# Reading a minibinder's interface with a pyrophosphokinase

An aspartate on one of the target's helices sits right beside a patch of leucines, so a binder at this site meets charge and hydrophobic surface together. The target is 2-amino-4-hydroxy-6-hydroxymethyldihydropteridine pyrophosphokinase, a folate-pathway enzyme from a Rhodospirillaceae bacterium. All structures here, and every gain or loss of binding, come from computation, with no measurement to confirm them.

Target sequence: MVKVYIGIGSNLGDRVDNLHRALAAIDAFMTLEELSGVYETEPKYVLDQPAFLNMAVAGNCEMKPEELLASLKEAEVKIGRVPAAERYGPRAIDLDILFFGDQVVDQPDLQVPHPLIAEREFVLKPLADIAPQFRHPLAGRTIAEMLMALEVEGEAKAISVDV

Starting minibinder, 78 residues: QSPRERLSPEQPETALALGKINARMLAKRLRDMRAAGQTVDVEGAEAEIRRELTASGLYSQDDIEQVVAAFRAVIARQ

In silico complex, binder last:
């Protein structure tokens, strides 16, 4: 078993319900034991989109990273169904592998740890709720240290919400 | 704005999953506190889970037993 961290985001539809459905879907193939708070962030570069709700979760996984990715993609489709005839419809949910223990995977369609974690407050704030002392296997810094670096730069805009 | 009482998810399977996840989170916290030398009331925590889920009216007795089982599994883990 490997401890895995998953990022969950939603900016369409009933965002809270989408998060709840994501938790239930993930718990079917990982044993979830840690949930962060939920954070609301404004969308970047697109002013007409609703704000995102983001959270992070952790649990134990017996699957390989590639198998976990496939399960997460299947869950995204189930939760974010729009009429398929409408081409690239928006997605109600995004599910990302943030960390897979201390493993490093670098494939065209699978990058673990998730790229840009150190630059994304909407990832770091939820992660800090559940794993502030977890050390990024490539950067060598803890989640708390990476979050502090962003806050010193004045980039922090995620706001905790009570759901 | 003040926090409001949370509503249960509308889907029964989602409610059960969230109940199990929350129970595991509590169990992990209690286990970690006990490992750190603190005295913890595991039986009291289990009883509170049962009271809260029963009082909500949203969980069958079978659901409650599944949630308690999830709690116990984490408590028993090395």
């Amino acid at each position: 078993m490997v401890k895995v961290y998953i990022g969950i985001g939603s900016n369409l539809g009933d965002r809270v319900d989408n998060l709840h459905r994501a938790l239930a879907a993930i718990d079917a193939f990982m044993t979830l034991e840690e949930l962060s708070g939920v954070y609301e962030t404004e969308p970047k570069y697109v002013l007409d989109q609703p704000a995102f709700l983001n959270m992070a979760v952790a649990g134990n996984c017996e699957m390989k990273p590639e198998e976990l990715l496939a399960s997460l993609k299947e869950a995204e489709v189930k939760i974010g169904r729009v009429p398929a005839a409408e081409r690239y419809g928006p997605r109600a949910i995004d599910l990302d592998i943030l960390f897979f223990g201390d493993q490093v995977v670098d494939q065209p369609d699978l990058q673990v740890p998730h790229p840009l974690i150190a630059e994304r407050e909407f990832v770091l704030k939820p992660l800090a709720d559940i794993a502030p002392q977890f050390r990024h296997p490539l950067a060598g810094r803890t989640i708390a240290e990476m979050l502090m670096a962003l806050e010193v730069e004045g980039e922090a805009k995620a706001i905790s919400v009570d759901v | 704005q003040s926090p409001r009482e949370r509503l249960s998810p509308e889907q029964p399977e989602t409610a059960l999953a969230l109940g199990k996840i929350n129970a595991r989170m509590l169990a992990k916290r209690l286990r970690d506190m006990r490992a750190a030398g603190q005295t913890v009331d595991v039986e009291g925590a289990e009883a509170e889970i049962r009271r809260e889920l029963t009082a909500s009216g949203l969980y069958s007795q079978d659901d409650i037993e599944q949630v308690v089982a999830a709690f116990r599994a984490v408590i028993a883990r090395q």

The binder's first helix lies across the target helix carrying H20 to D27 and the neighboring strand, T31 to L35. Changes always refer to the binder, and each mutant is built from and compared with the current lead, the best design so far.

## V74D

Binder V74, in the third helix, only grazes target E33. What does an aspartate do here?

Prediction: The change is computed to be unfavorable, and the mutant cannot be placed reliably on the target. The new carboxylate may repel E33 or disturb the binder's own helix packing.

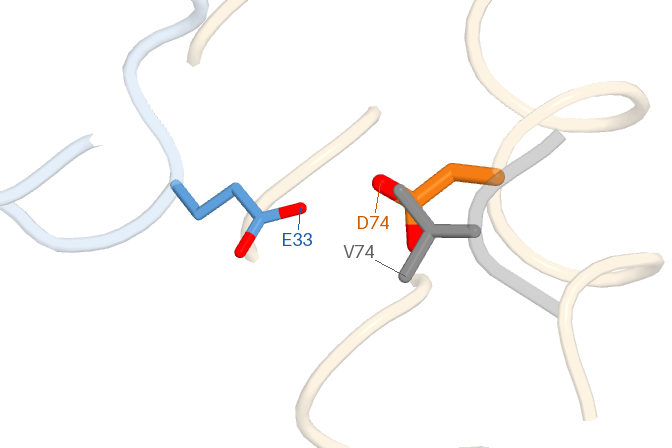
V74D near target E33, with the old side chain gray, the new one orange and the target blue, as in all close-ups. Each close-up shows one of several predicted models, with close polar atoms joined by dashes; the text follows the consensus of the predictions, so the two can differ.

## D32E

Binder D32, in the first helix, has no lasting contact with the target. Does a longer acid matter?

Prediction: Predicted affinity rises, and D32E joins the current lead. The glutamate makes no lasting contact either, so the interface offers no explanation, though glutamate generally suits helices better than aspartate.

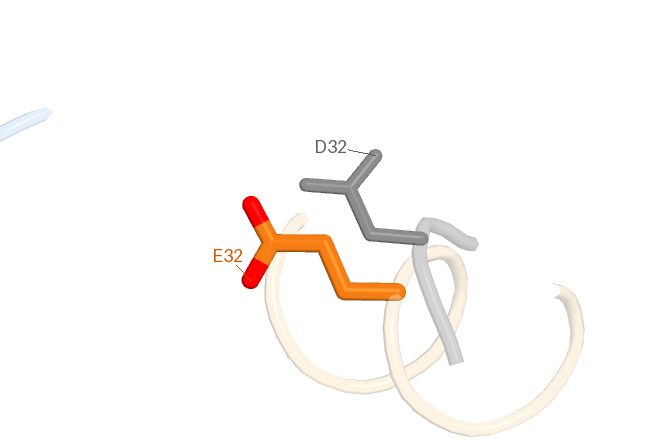
D32E, with no target residue close enough to draw.

## I21T+K28L

Binder I21 nestles among target L23, D27, L32 and L35. Binder K28 forms a salt bridge with target E34, close to the like charge of target K3. How do threonine and leucine fare?

Prediction: The pair is predicted to be severely damaging, leaving no trustworthy binding arrangement. Threonine offers the leucines less hydrophobic surface and leucine cannot form a salt bridge, but this mutant does not separate the two effects.

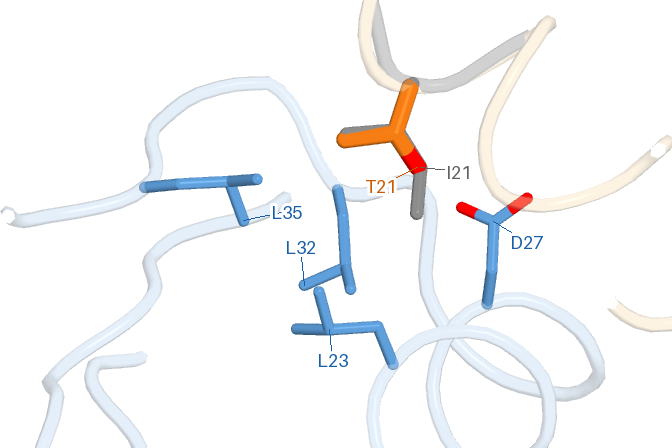
I21T, overlaid on the lead's pose, with target L23, D27, L32 and L35.

## R24H+K28R

Binder R24 forms a salt bridge with target D27, rests against T31 and E33, and hydrogen-bonds to the L32 backbone. Binder K28 pairs with target E34. Can histidine and arginine take their places?

Prediction: Predicted affinity falls sharply, and the placement becomes uncertain. Histidine is shorter and mostly neutral, while arginine keeps lysine's charge in a bulkier shape. Either could be responsible.

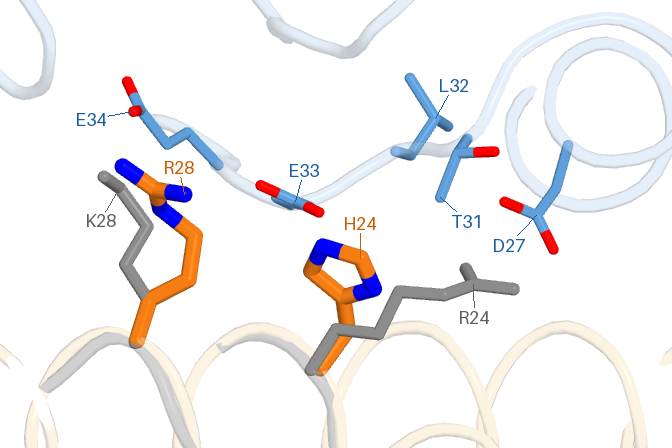
R24H+K28R, overlaid on the lead's pose, with target D27 and T31 to E34.

## I21F

Binder I21 sits against the target's leucine patch. What happens with an aromatic ring?

Prediction: The ring is computed to be strongly unfavorable, with no dependable docking. Hydrophobicity alone seems insufficient, and the patch probably needs something close to isoleucine's size and shape.

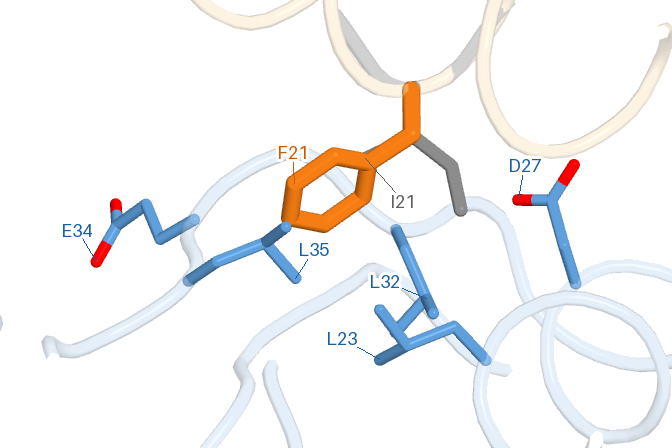
I21F, overlaid on the lead's pose, with target L23, D27, L32, E34 and L35.

## T14V

Binder T14, early in the first helix, leans on target H20 and A24. What follows when its hydroxyl becomes a methyl?

Prediction: T14V is predicted to be advantageous and is carried forward. Valine keeps those contacts and also touches target R21. A fully nonpolar side chain likely suits the alanine and the carbon-rich parts of the histidine and arginine.

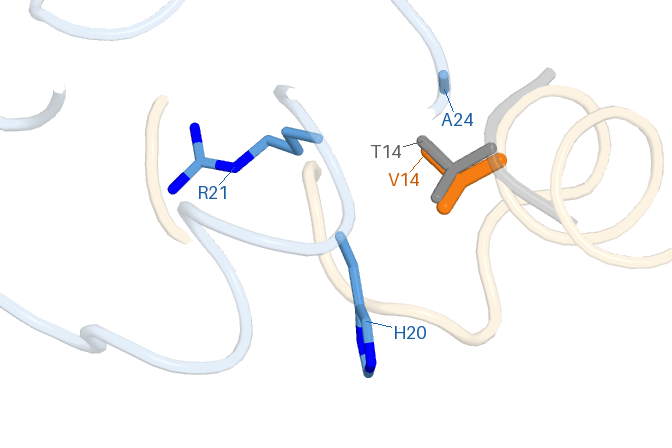
T14V with target H20, R21 and A24.

## R24I

Binder R24 links target D27 to the backbone of target L32. How does a branched hydrophobe compare?

Prediction: Predicted affinity drops steeply, and no reliable complex emerges. Isoleucine can supply neither the salt bridge nor the hydrogen bond. Like the mutant containing histidine here, it suggests that arginine's reach and charge matter.

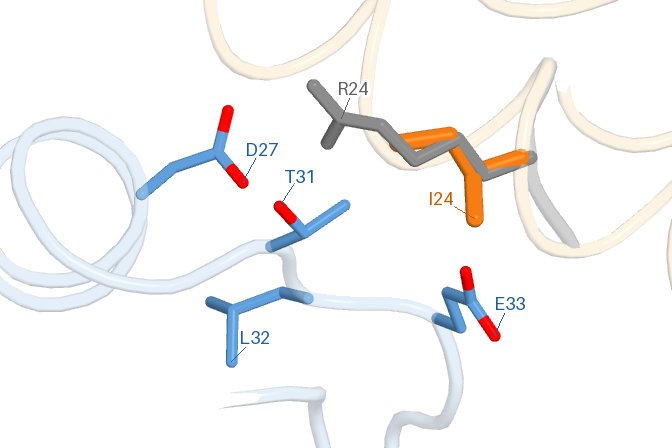
R24I, overlaid on the lead's pose, with target D27, T31, L32 and E33.

## L7E

Binder L7 lies in the loop before the first helix, without regular target contact. What is the effect of a negative charge?

Prediction: The change is predicted to be tolerated, with about the same result, and the current lead keeps leucine. Glutamate also stays off the target, which probably explains the indifference.

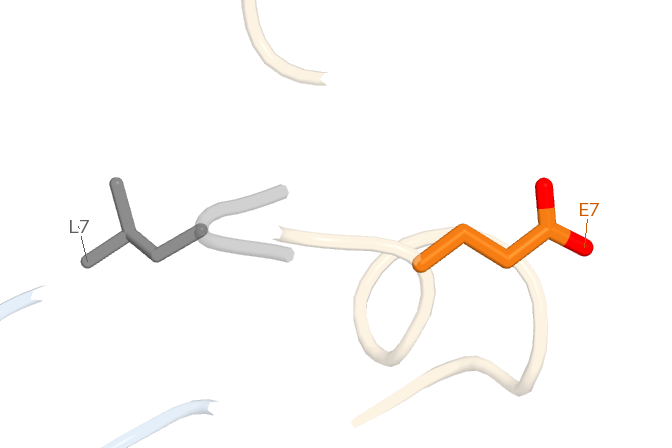
L7E, with the old binder overlaid on the new pose and no target residue close enough to draw.

## L7R+A17L

Binder L7 stays off the interface, while binder A17 meets target A24. What do arginine and leucine bring?

Prediction: Together they are computed to be highly unfavorable, and the binding position is no longer credible. Leucine may crowd the close approach of the helices. That is the likelier cause, since position 7 accepts glutamate, but neither change is tested alone.

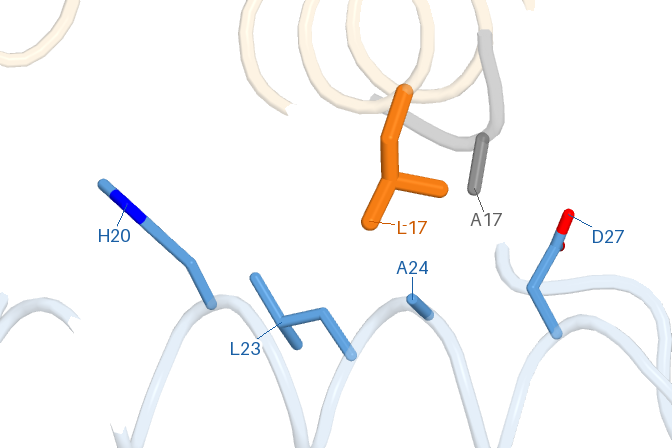
A17L with target H20, L23, A24 and D27.

## L18F+K20D

Binder L18 lies against target H20 and L23, and binder K20 just brushes target D27. How does the site respond to a ring and a reversed charge?

Prediction: A large fall in predicted affinity comes with an uncertain placement. Phenylalanine may fit poorly, and aspartate may repel D27. Their separate contributions are unknown.

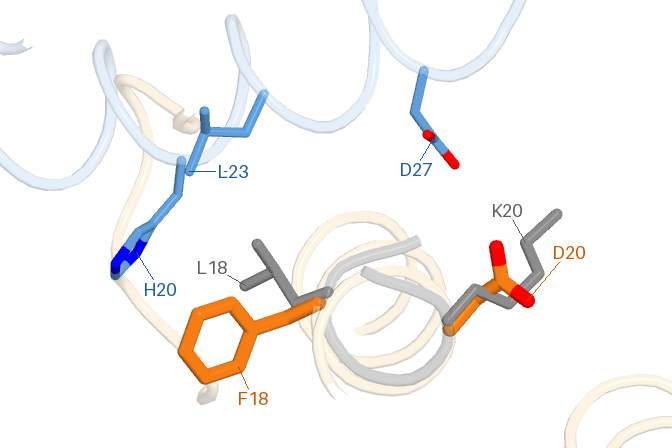
L18F+K20D, overlaid on the lead's pose, with target H20, L23 and D27.

## K28Y

Binder K28 has both an opposite charge, target E34, and a like charge, target K3, nearby. Is neutral tyrosine a good trade?

Prediction: Tyrosine is predicted to be very damaging, and the mutant finds no convincing position. Losing the salt bridge plausibly outweighs any relief from repulsion, although the ring's bulk may also count.

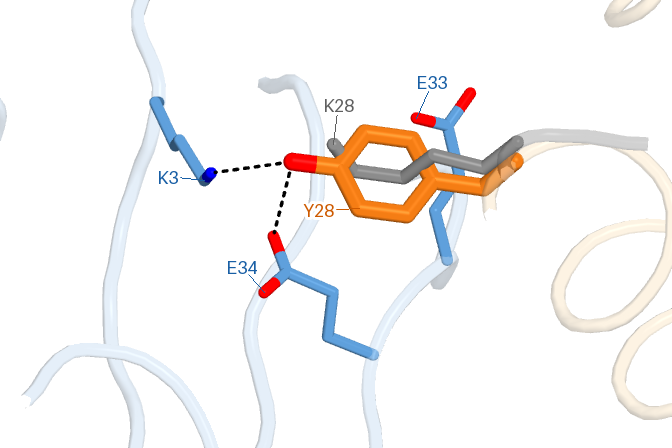
K28Y with target K3, E33 and E34.

## K28L

Binder K28 also lays its side chain against target E34. What does leucine do on its own?

Prediction: Predicted affinity again falls far, without a reliable docking. This change is thus enough to account for the I21T+K28L result, leaving threonine's effect unresolved. Leucine and tyrosine both point to a need for charge, and the arginine-containing mutant gives no assurance that charge is sufficient.

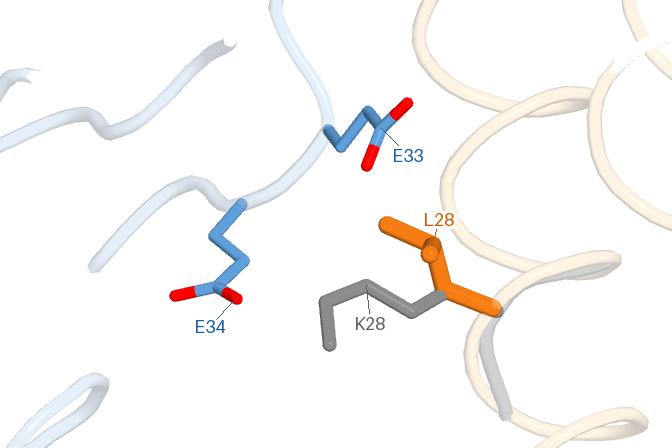
K28L, overlaid on the lead's pose, with target E33 and E34.

## S8T+P12R

Binder S8 is in the opening loop and P12 is near the start of the first helix, neither in sustained contact with the target. What do threonine and arginine do there?

Prediction: The pair is computed to be strongly favorable, and both changes enter the current lead. Neither new residue holds the target, but binder E10 gains a salt bridge with target R21. Replacing proline might reshape the start of the helix and position E10, though neither change can be credited alone.

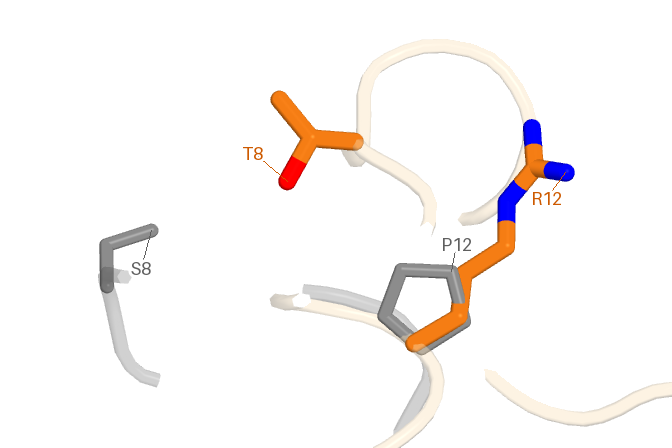
S8T+P12R, with the old binder overlaid on the new pose and no target residue close enough to draw.

## V14I

Binder V14 touches target H20, R21 and A24. Does an extra carbon make a difference?

Prediction: Predicted affinity is essentially unchanged, so valine stays. Isoleucine touches the same residues, suggesting that either branched hydrophobe covers this surface adequately.

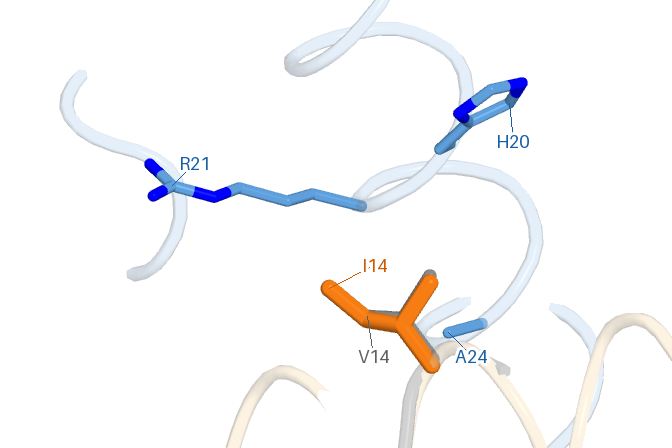
V14I with target H20, R21 and A24.

## A17S

Binder A17 faces target A24. What comes of adding a hydroxyl?

Prediction: Serine is computed to be unfavorable, and alanine is retained. The contact with A24 survives, but a polar group probably matches that methyl surface less well. Together with the leucine-containing mutant, this suggests a spot for something small and nonpolar.

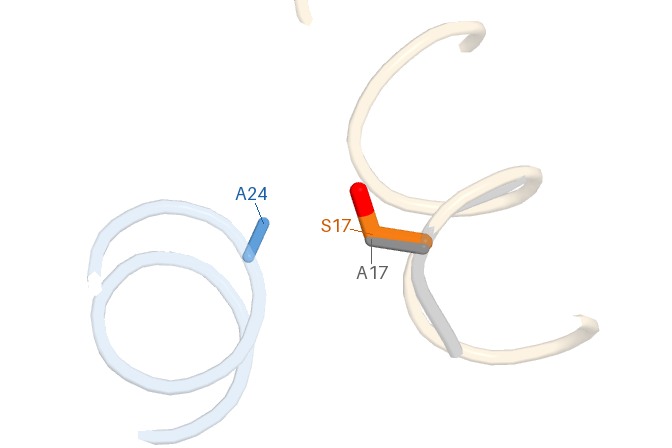
A17S with target A24.

## G19A

Binder G19, within the first helix, makes no persistent target contact. How does alanine compare?

Prediction: Alanine is predicted to be tolerated, with no clear gain, and is not adopted. It also stays clear of the target, and its usual advantage in helices does not show here.

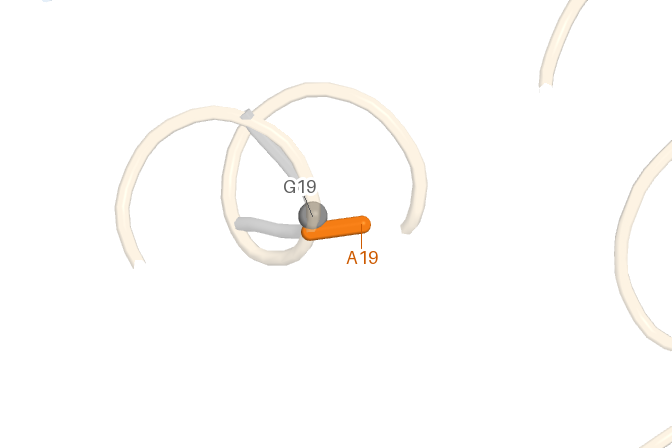
G19A, with no target residue close enough to draw.

## The resulting design

The best design overall is S8T+P12R+T14V+D32E. It has a confidently modelled interface and is predicted to bind far better than the starting minibinder.

Final sequence: QSPRERLTPEQREVALALGKINARMLAKRLREMRAAGQTVDVEGAEAEIRRELTASGLYSQDDIEQVVAAFRAVIARQ

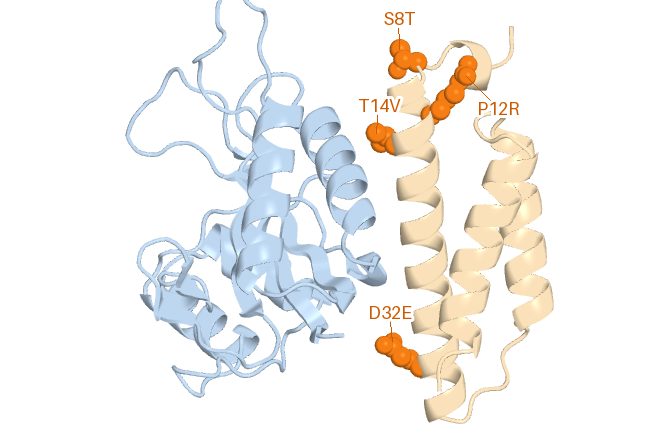
The final complex, with the target pale blue, the binder pale orange and the changed side chains as orange spheres.

## What this target wants

The predictions favor a binder helix with a closely fitted nonpolar face. Position 14 suits valine or isoleucine against target H20, R21 and A24, and position 17 suits alanine opposite target A24. Binder L18, I21 and M25 cover the target's leucines, with isoleucine much preferred to phenylalanine at 21.

Charged partners surround that face. Binder R24 pairs with target D27 and the L32 backbone, binder K28 with target E34, and binder E10 with target R21. Binder R77 also pairs with target E33, although, like M25, it is never varied. Positions off the interface deserve attention too, since the largest predicted gain comes from changes that make no lasting target contact themselves.

The predictions argue against neutral replacements at binder positions 24 and 28, an aromatic ring at 21, a hydroxyl at 17 and an acid at 74. Extra bulk at 17 or 18 and an acid at 20 are also suspect, though that evidence comes only from paired changes.